The starting design is a 67-residue helical minibinder that lies against NrdI, a flavoprotein from Bacillota involved in the assembly of class Ib ribonucleoside-diphosphate reductase.

Target: MIKRRDENMLVVFYSETGNVATFVEKTGLETFEVVTGDETIDQPFVVVTPTTGDGEAPYELTLFLDEHKDYIRGVAASGDLAWGDSYGAAARVIAEEYDVPVIHVFELEGTDEDVTTFVDAVKAL

Starting binder: PSLAEIEAAFREARRLLDEVGISPRAQKRLRFLHRAIKEHPEYWARYERLLQRYFELRDRRAAARAQ

Backbone model:
Amino acid sequence: MIKRRDENMLVVFYSETGNVATFVEKTGLETFEVVTGDETIDQPFVVVTPTTGDGEAPYELTLFLDEHKDYIRGVAASGDLAWGDSYGAAARVIAEEYDVPVIHVFELEGTDEDVTTFVDAVKAL
Amino acid sequence: PSLAEIEAAFREARRLLDEVGISPRAQKRLRFLHRAIKEHPEYWARYERLLQRYFELRDRRAAARAQ
């Protein structure tokens, strides 16, 4: 399909506890959920990841990204400030691995301001 | 990749999981194996056991942090 009129960018996400799913729904952009990591797409996207454990991205998401590296345009992460230095670390890991910008980091499901900031950052890519 | 490279990757992934636990390096080795063994069915059960070990570590860490 031709890019949607006002959105242009696909939001690929993985959601473990529902926080990321809630966030990306609020953006109003077209979304694609990674479940197994074996899924395929053939268009540019930004990725939204939870931060897991000691700051790594979920394995399933890393599997998907490694097979789609030429399509990745940026990364955002949900984190929990209670985890301290690991907050948003998954975004930094992905950004470094694939040489893409960290476009936003937010807590849990994100606030309305987080959604606005993320959408503006996506449009600026 | 050669069979020798696949065997080395299995050893390294096991070592990382046993000595370090979950990490980006362990994930990278697992992704390599996932790709490399597609045409080598003899390795599929071994990969699944290694991946199960990974998820057990993930679940154990999640349970510990919830307490």

The binder's second and third helices flank the target's Y59, which meets binder residues Q27, L30, R31, Y47, L51 and Y54. Around it, the binder's arginines pair with the target's acidic D54, E56, E60, D66 and E97. All structures and binding changes described here come from computation, not from experiment. Each design is made from the current lead, initially the starting binder, and compared with it.

## Design 1

Q: Can R31Y with R35H be regarded as beneficial for engaging the target?

A: No, the pair is predicted to be highly detrimental, and both edits are dropped. In the lead, these helix 2 arginines form salt bridges with the target's D66, and R31 also reaches target E97. The variant has no reliable pose. Tyrosine and a mostly neutral histidine probably cannot replace that charge pairing.

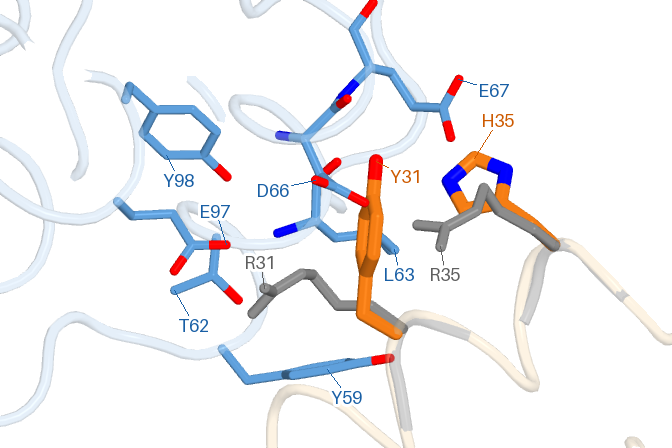
R31Y and R35H near target Y59, D66 and E97, with old side chains gray, new ones orange and target residues blue. Throughout, dashed lines are the polar contacts of just the one model drawn; the discussion ignores those that don't recur across predictions.

## Design 2

Q: With A13L, F55M and A62R, does the binder become less sticky toward the target?

A: No, it is predicted to be about equally sticky, so the lead stays. Binder position 13 remains off the interface. On helix 3, M55 rests on target Y59 where F55 touched target E60, and R62 adds a salt bridge to target E16. Binder L30 and Y54 lose interactions with target Y59, so gains and losses may cancel.

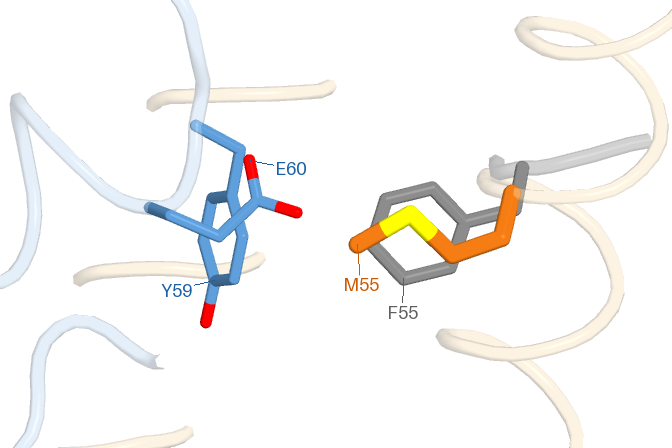
F55M beside target Y59 and E60.

## Design 3

Q: How do P24L and L51V change binding?

A: They boost predicted binding, and both enter the current lead. Binder position 24, early in helix 2, still touches target E56, and the smaller V51 on helix 3 still touches target Y59. Elsewhere, binder F55 gains contact with target Y59, K38 pairs with target E67, and R31 trades a hydrogen bond to target T62 for one to Y98. Leucine may offer more nonpolar surface than proline, but neither edit is tested alone.

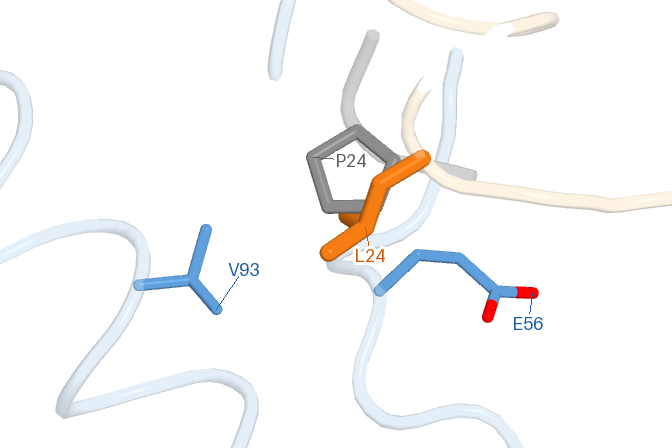
P24L beside target E56 and V93.

## Design 4

Q: Would the variant with K38M, Y47L and Y54E bind less well than the current lead?

A: Yes, far less well by prediction, and it is set aside. No dependable pose emerges. Binder K38 had paired with target E67, while Y47 hydrogen-bonded to target Y59 and Y54 lay against it. The replacements remove a positive charge and two aromatic rings, and bring a negative charge to an acidic surface. Any of these could contribute.

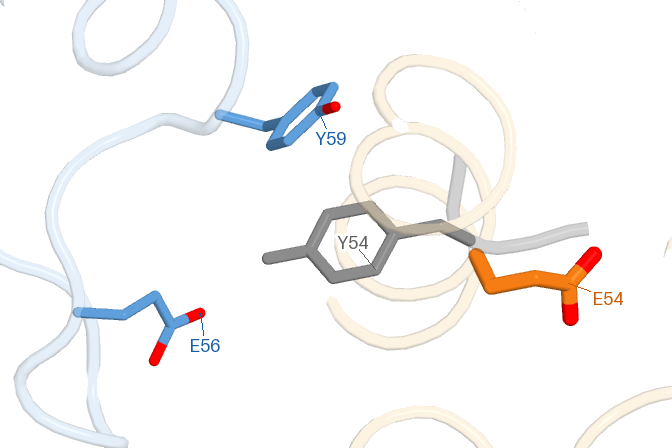
Y54E near target E56 and Y59.

## Design 5

Q: If L30H, F55W and R65Y went into the binder, would the complex be more or less stable?

A: Much less stable, the prediction says, so the lead is unchanged. Binder L30 and F55 had both pressed against target Y59, and R65 against target W83. The variant's placement is uncertain. A polar histidine and a bulky tryptophan might disturb the fit around target Y59, though the effects cannot be separated here.

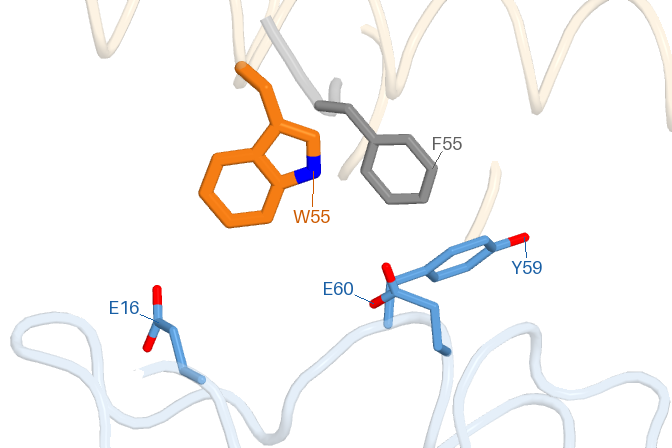
F55W near target E16, Y59 and E60.

## Design 6

Q: Do R25E, Q52E and D59E make this a better or a worse binder?

A: A better one, as predicted, and all three are carried forward. None of these binder positions touches the target steadily before or after. Binder R31 loses its hydrogen bond to target Y98, and V51 its contact with target Y59. The contacts do not explain the gain.

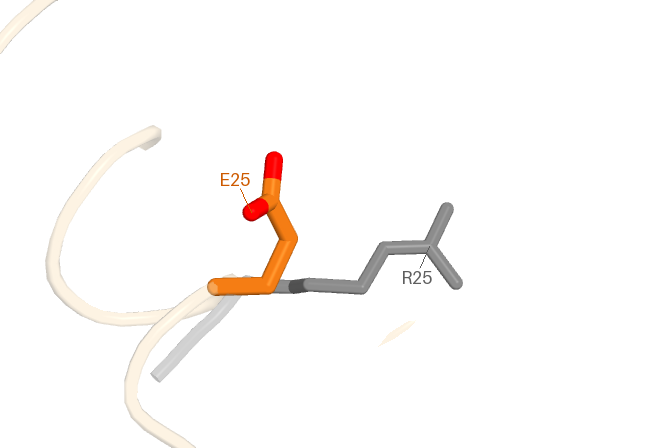
R25E, with no target residue close enough to be drawn.

## Design 7

Q: Can F55W alone be regarded as beneficial for engaging the target?

A: No, it is predicted to be detrimental and is not kept. Binder F55 lies against target Y59 and E60, whereas tryptophan only hydrogen-bonds to E60. That bond apparently does not repay the lost packing. The methionine in design 2, which did touch target Y59, fits this reading.

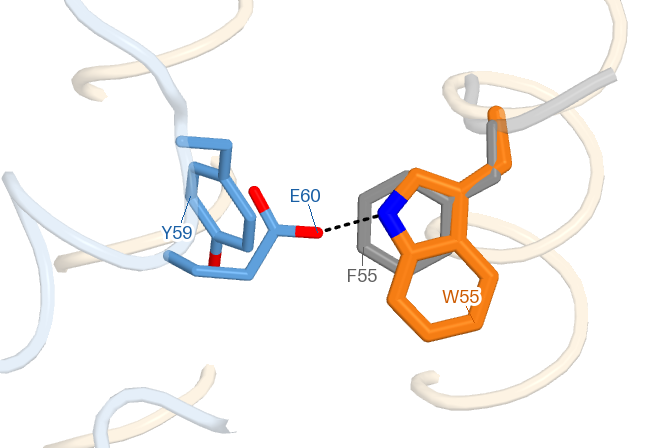
F55W beside target Y59 and E60.

## Design 8

Q: With A62E, does the binder become less sticky toward the target?

A: No, its modelled stickiness is about the same, and alanine stays. Binder A62 has no lasting contact, while glutamate comes near the like-charged target E16. Since the design with arginine here was also comparable, charge at this spot seems to matter little.

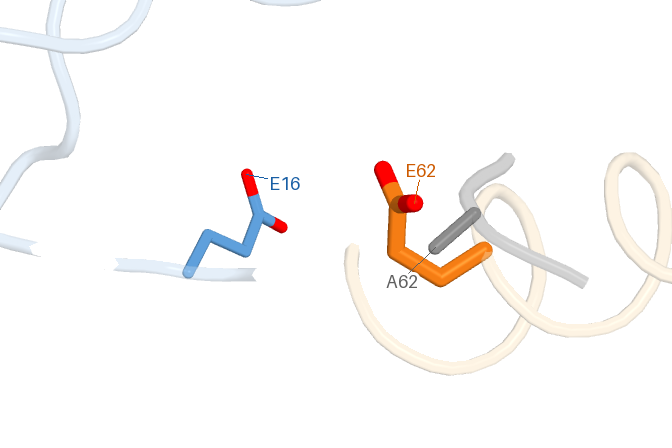
A62E beside target E16.

## Design 9

Q: Briefly, how do R31Y, R35K and R61Q change binding?

A: They severely erode predicted binding, and none is retained. Binder R31 had lain across target T62, L63 and D66, while R35 paired with target D66 and R61 with target E56. No trustworthy pose remains. Lysine preserves the charge at binder position 35, so the neutral replacements are plausible suspects, particularly R31Y, shared with design 1.

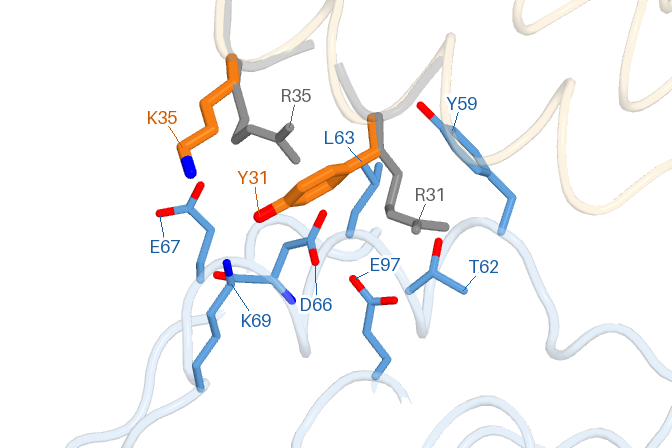
R31Y and R35K near target T62, L63 and D66.

## Design 10

Q: Would the variant with R61V, A62Y and R65E bind less well than the current lead?

A: Yes, it is expected to bind far less well, and the lead stands. At the end of binder helix 3, V61 only grazes target G53 and loses arginine's salt bridge to target E56. Binder Y62 gains contact with target E16 and T52, and E65 still touches target W83. The added packing probably cannot offset lost positive charge beside an acidic loop.

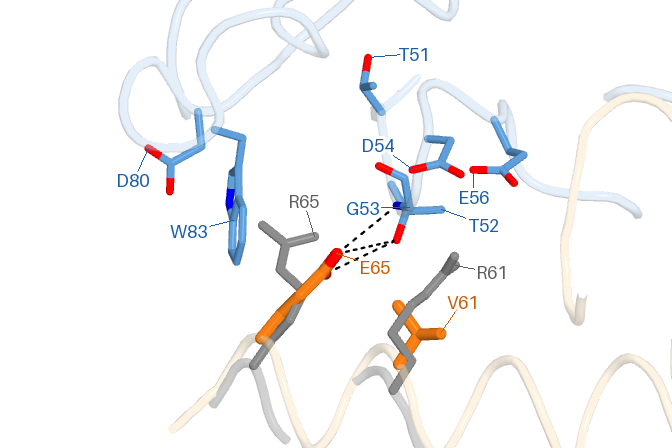
R65E and R61V near target G53, D54, E56 and W83.

## Design 11

Q: If F55I, R61Q and R65K went in, would the complex be more or less stable?

A: It is computed to be much less stable, so these edits are left behind. Binder I55 loses phenylalanine's contact with target Y59 and E60. Binder Q61 hydrogen-bonds to the backbone of target G53 but gives up the salt bridge to E56, while K65 still touches target W83. The missing ring and charge are the likely costs.

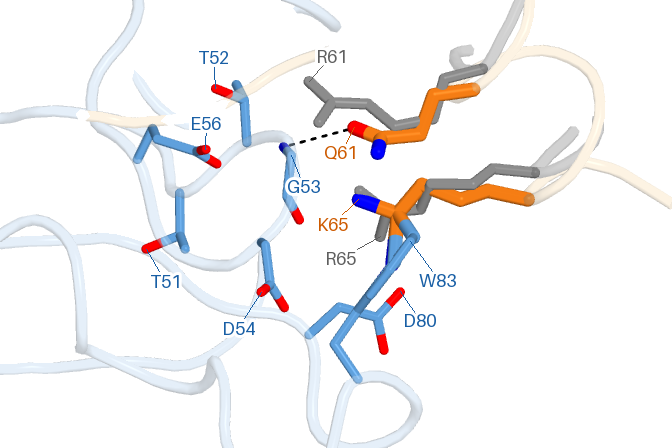
R61Q and R65K near target G53, D54, E56 and W83.

## Design 12

Q: Would you judge that L24M and R58H make a better or a worse binder?

A: A far worse one in the model, and neither is adopted. Binder M24 touches target E56 and V93, just as leucine does. On helix 3, H58 exchanges arginine's salt bridge to target E60 for a hydrogen bond to target E16, and binder Q27 loses contact with target E56. The broken salt bridge looks the likelier cause, though it is not isolated.

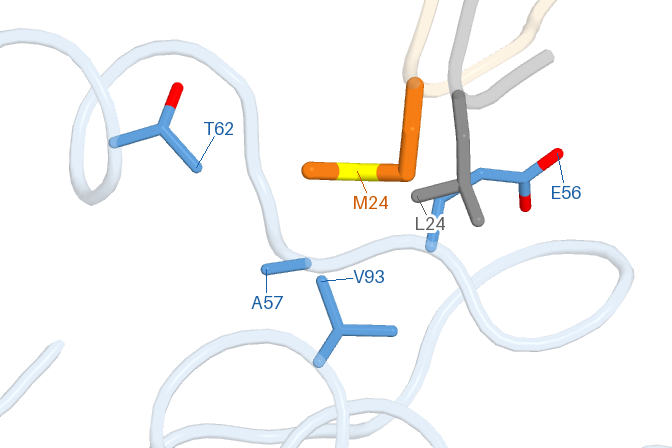
L24M beside target E56 and V93.

## Design 13

Q: Can Q27R be regarded as beneficial for engaging the target?

A: No, it is predicted to be highly detrimental, and glutamine stays. On helix 2, binder Q27 fits against target E56 and Y59 and hydrogen-bonds to the backbone of target A57. With arginine, the binder has no convincing pose. Even on an acidic target, this site seems to need glutamine's size and hydrogen-bond geometry more than added charge.

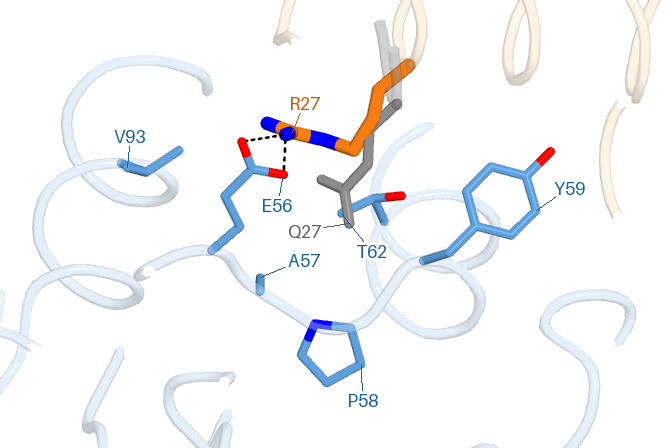
Q27R near target E56, A57 and Y59.

## Design 14

Q: With L30I, R31H and R35K, does the binder become less sticky toward the target?

A: Yes, far less sticky by prediction, and the lead holds. Binder L30 had gripped target Y59 through packing and a backbone hydrogen bond, while R31 and R35 met the target helix around D66. The variant cannot be placed reliably. Isoleucine's branching may alter the fit, and histidine lacks arginine's reach, but the blame cannot be divided.

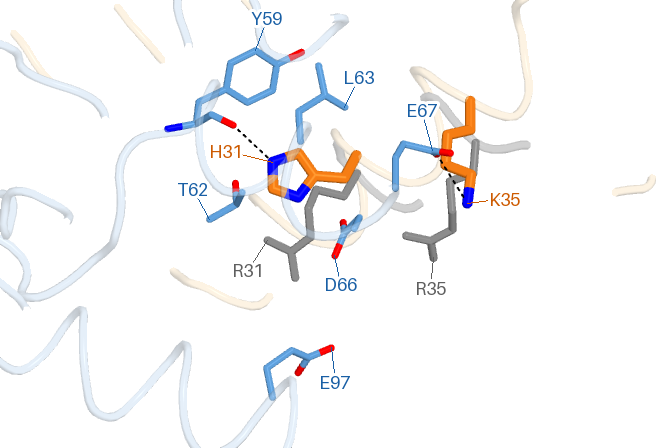
R31H and R35K near target T62, L63 and D66.

## Design 15

Q: How does I37A change binding?

A: It boosts predicted binding and joins the current lead. Neither side chain at this helix 2 position steadily touches the target, and the neighboring binder K38 loses its salt bridge to target E67. Alanine favors helices and might help the binder's own structure, but the contacts offer no explanation.

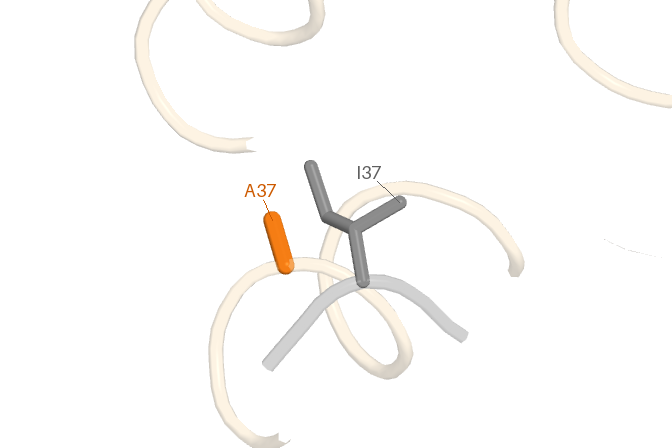
I37A, with no target residue close enough to be drawn.

## Design 16

Q: Would the variant with R35H and R61K bind less well than the current lead?

A: Yes, it is predicted to bind less well and is not kept. Binder H35 touches target E67 but loses the salt bridge to D66. Binder R61 had paired with target D54 and E56; lysine keeps D54 and touches G53, but lets go of E56, as does binder I22. Weaker charge pairing probably accounts for the decline.

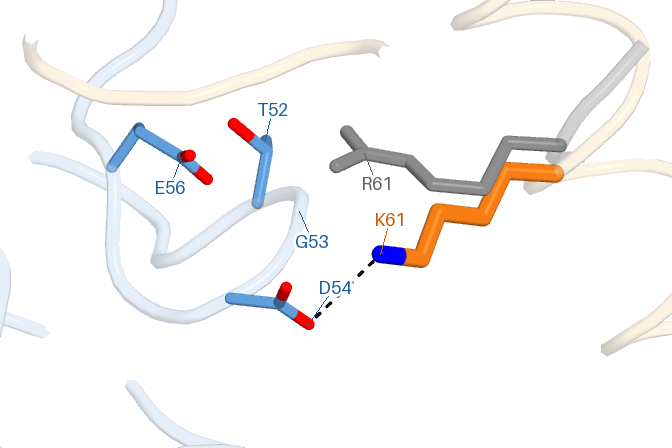
R61K near target G53, D54 and E56.

## Design 17

Q: If Q27L, R58E and R65Y went in, would the complex be more or less stable?

A: Much less stable in the computation, so the lead stays, and the variant has no credible pose. Leucine cannot make binder Q27's hydrogen bond to target A57. Glutamate puts a like charge where binder R58 paired with target E60, and tyrosine lacks the charge that binder R65 now offers target D54. Each could contribute.

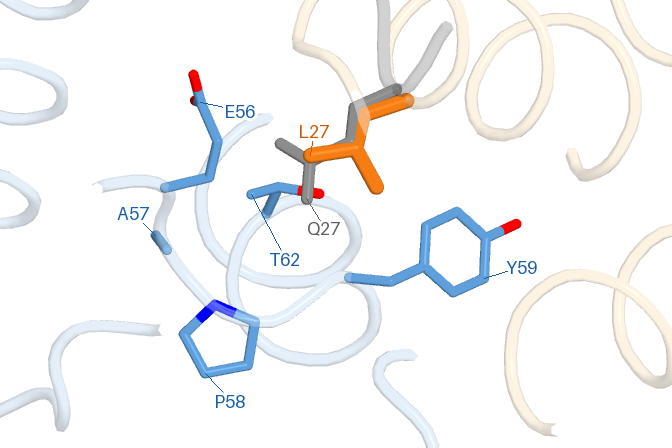
Q27L near target E56, A57 and Y59.

## Design 18

Q: Does R65E alone make this a better or a worse binder?

A: A worse one, according to the prediction, and arginine stays. Binder R65 rests on target G53 and W83, hydrogen-bonds to the G53 backbone and pairs with target D54. Glutamate only brushes G53 and W83, probably because it is shorter and repelled by D54.

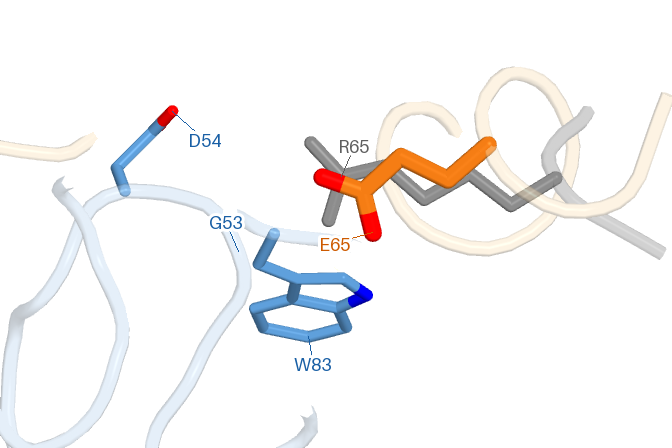
R65E near target G53, D54 and W83.

## The resulting binder

The best overall is design 15, which carries P24L, R25E, I37A, L51V, Q52E and D59E. It is predicted to bind far better than the start, with a confidently modelled interface.

Final binder: PSLAEIEAAFREARRLLDEVGISLEAQKRLRFLHRAAKEHPEYWARYERLVERYFELRERRAAARAQ

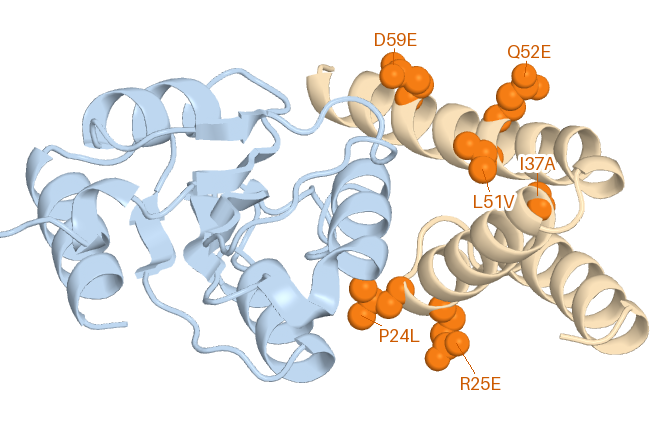
The whole final complex, with the target pale blue, the binder pale orange and side chains that differ from the start as orange spheres.

## What this target wants

The predictions favor a close fit around target Y59. On the binder, that means glutamine at 27 to reach the backbone of target A57, leucine at 30, tyrosines at 47 and 54, and phenylalanine at 55. Leucine at 24 adds nonpolar contact with target V93.

They also favor long, positive side chains around that center: binder R31 and R35 toward target D66, R58 toward E60, R61 toward D54 and E56, and R65 toward D54 and W83. Binder position 62 tolerates glutamate, and the favored glutamates at 25, 52 and 59 and alanine at 37 all lie outside the contact surface.

The clearest edits to avoid, each predicted to weaken binding alone, are Q27R, F55W and R65E. Replacing the other interface arginines, or the binder's remaining residues around target Y59, also looks risky, although that evidence comes from combined edits.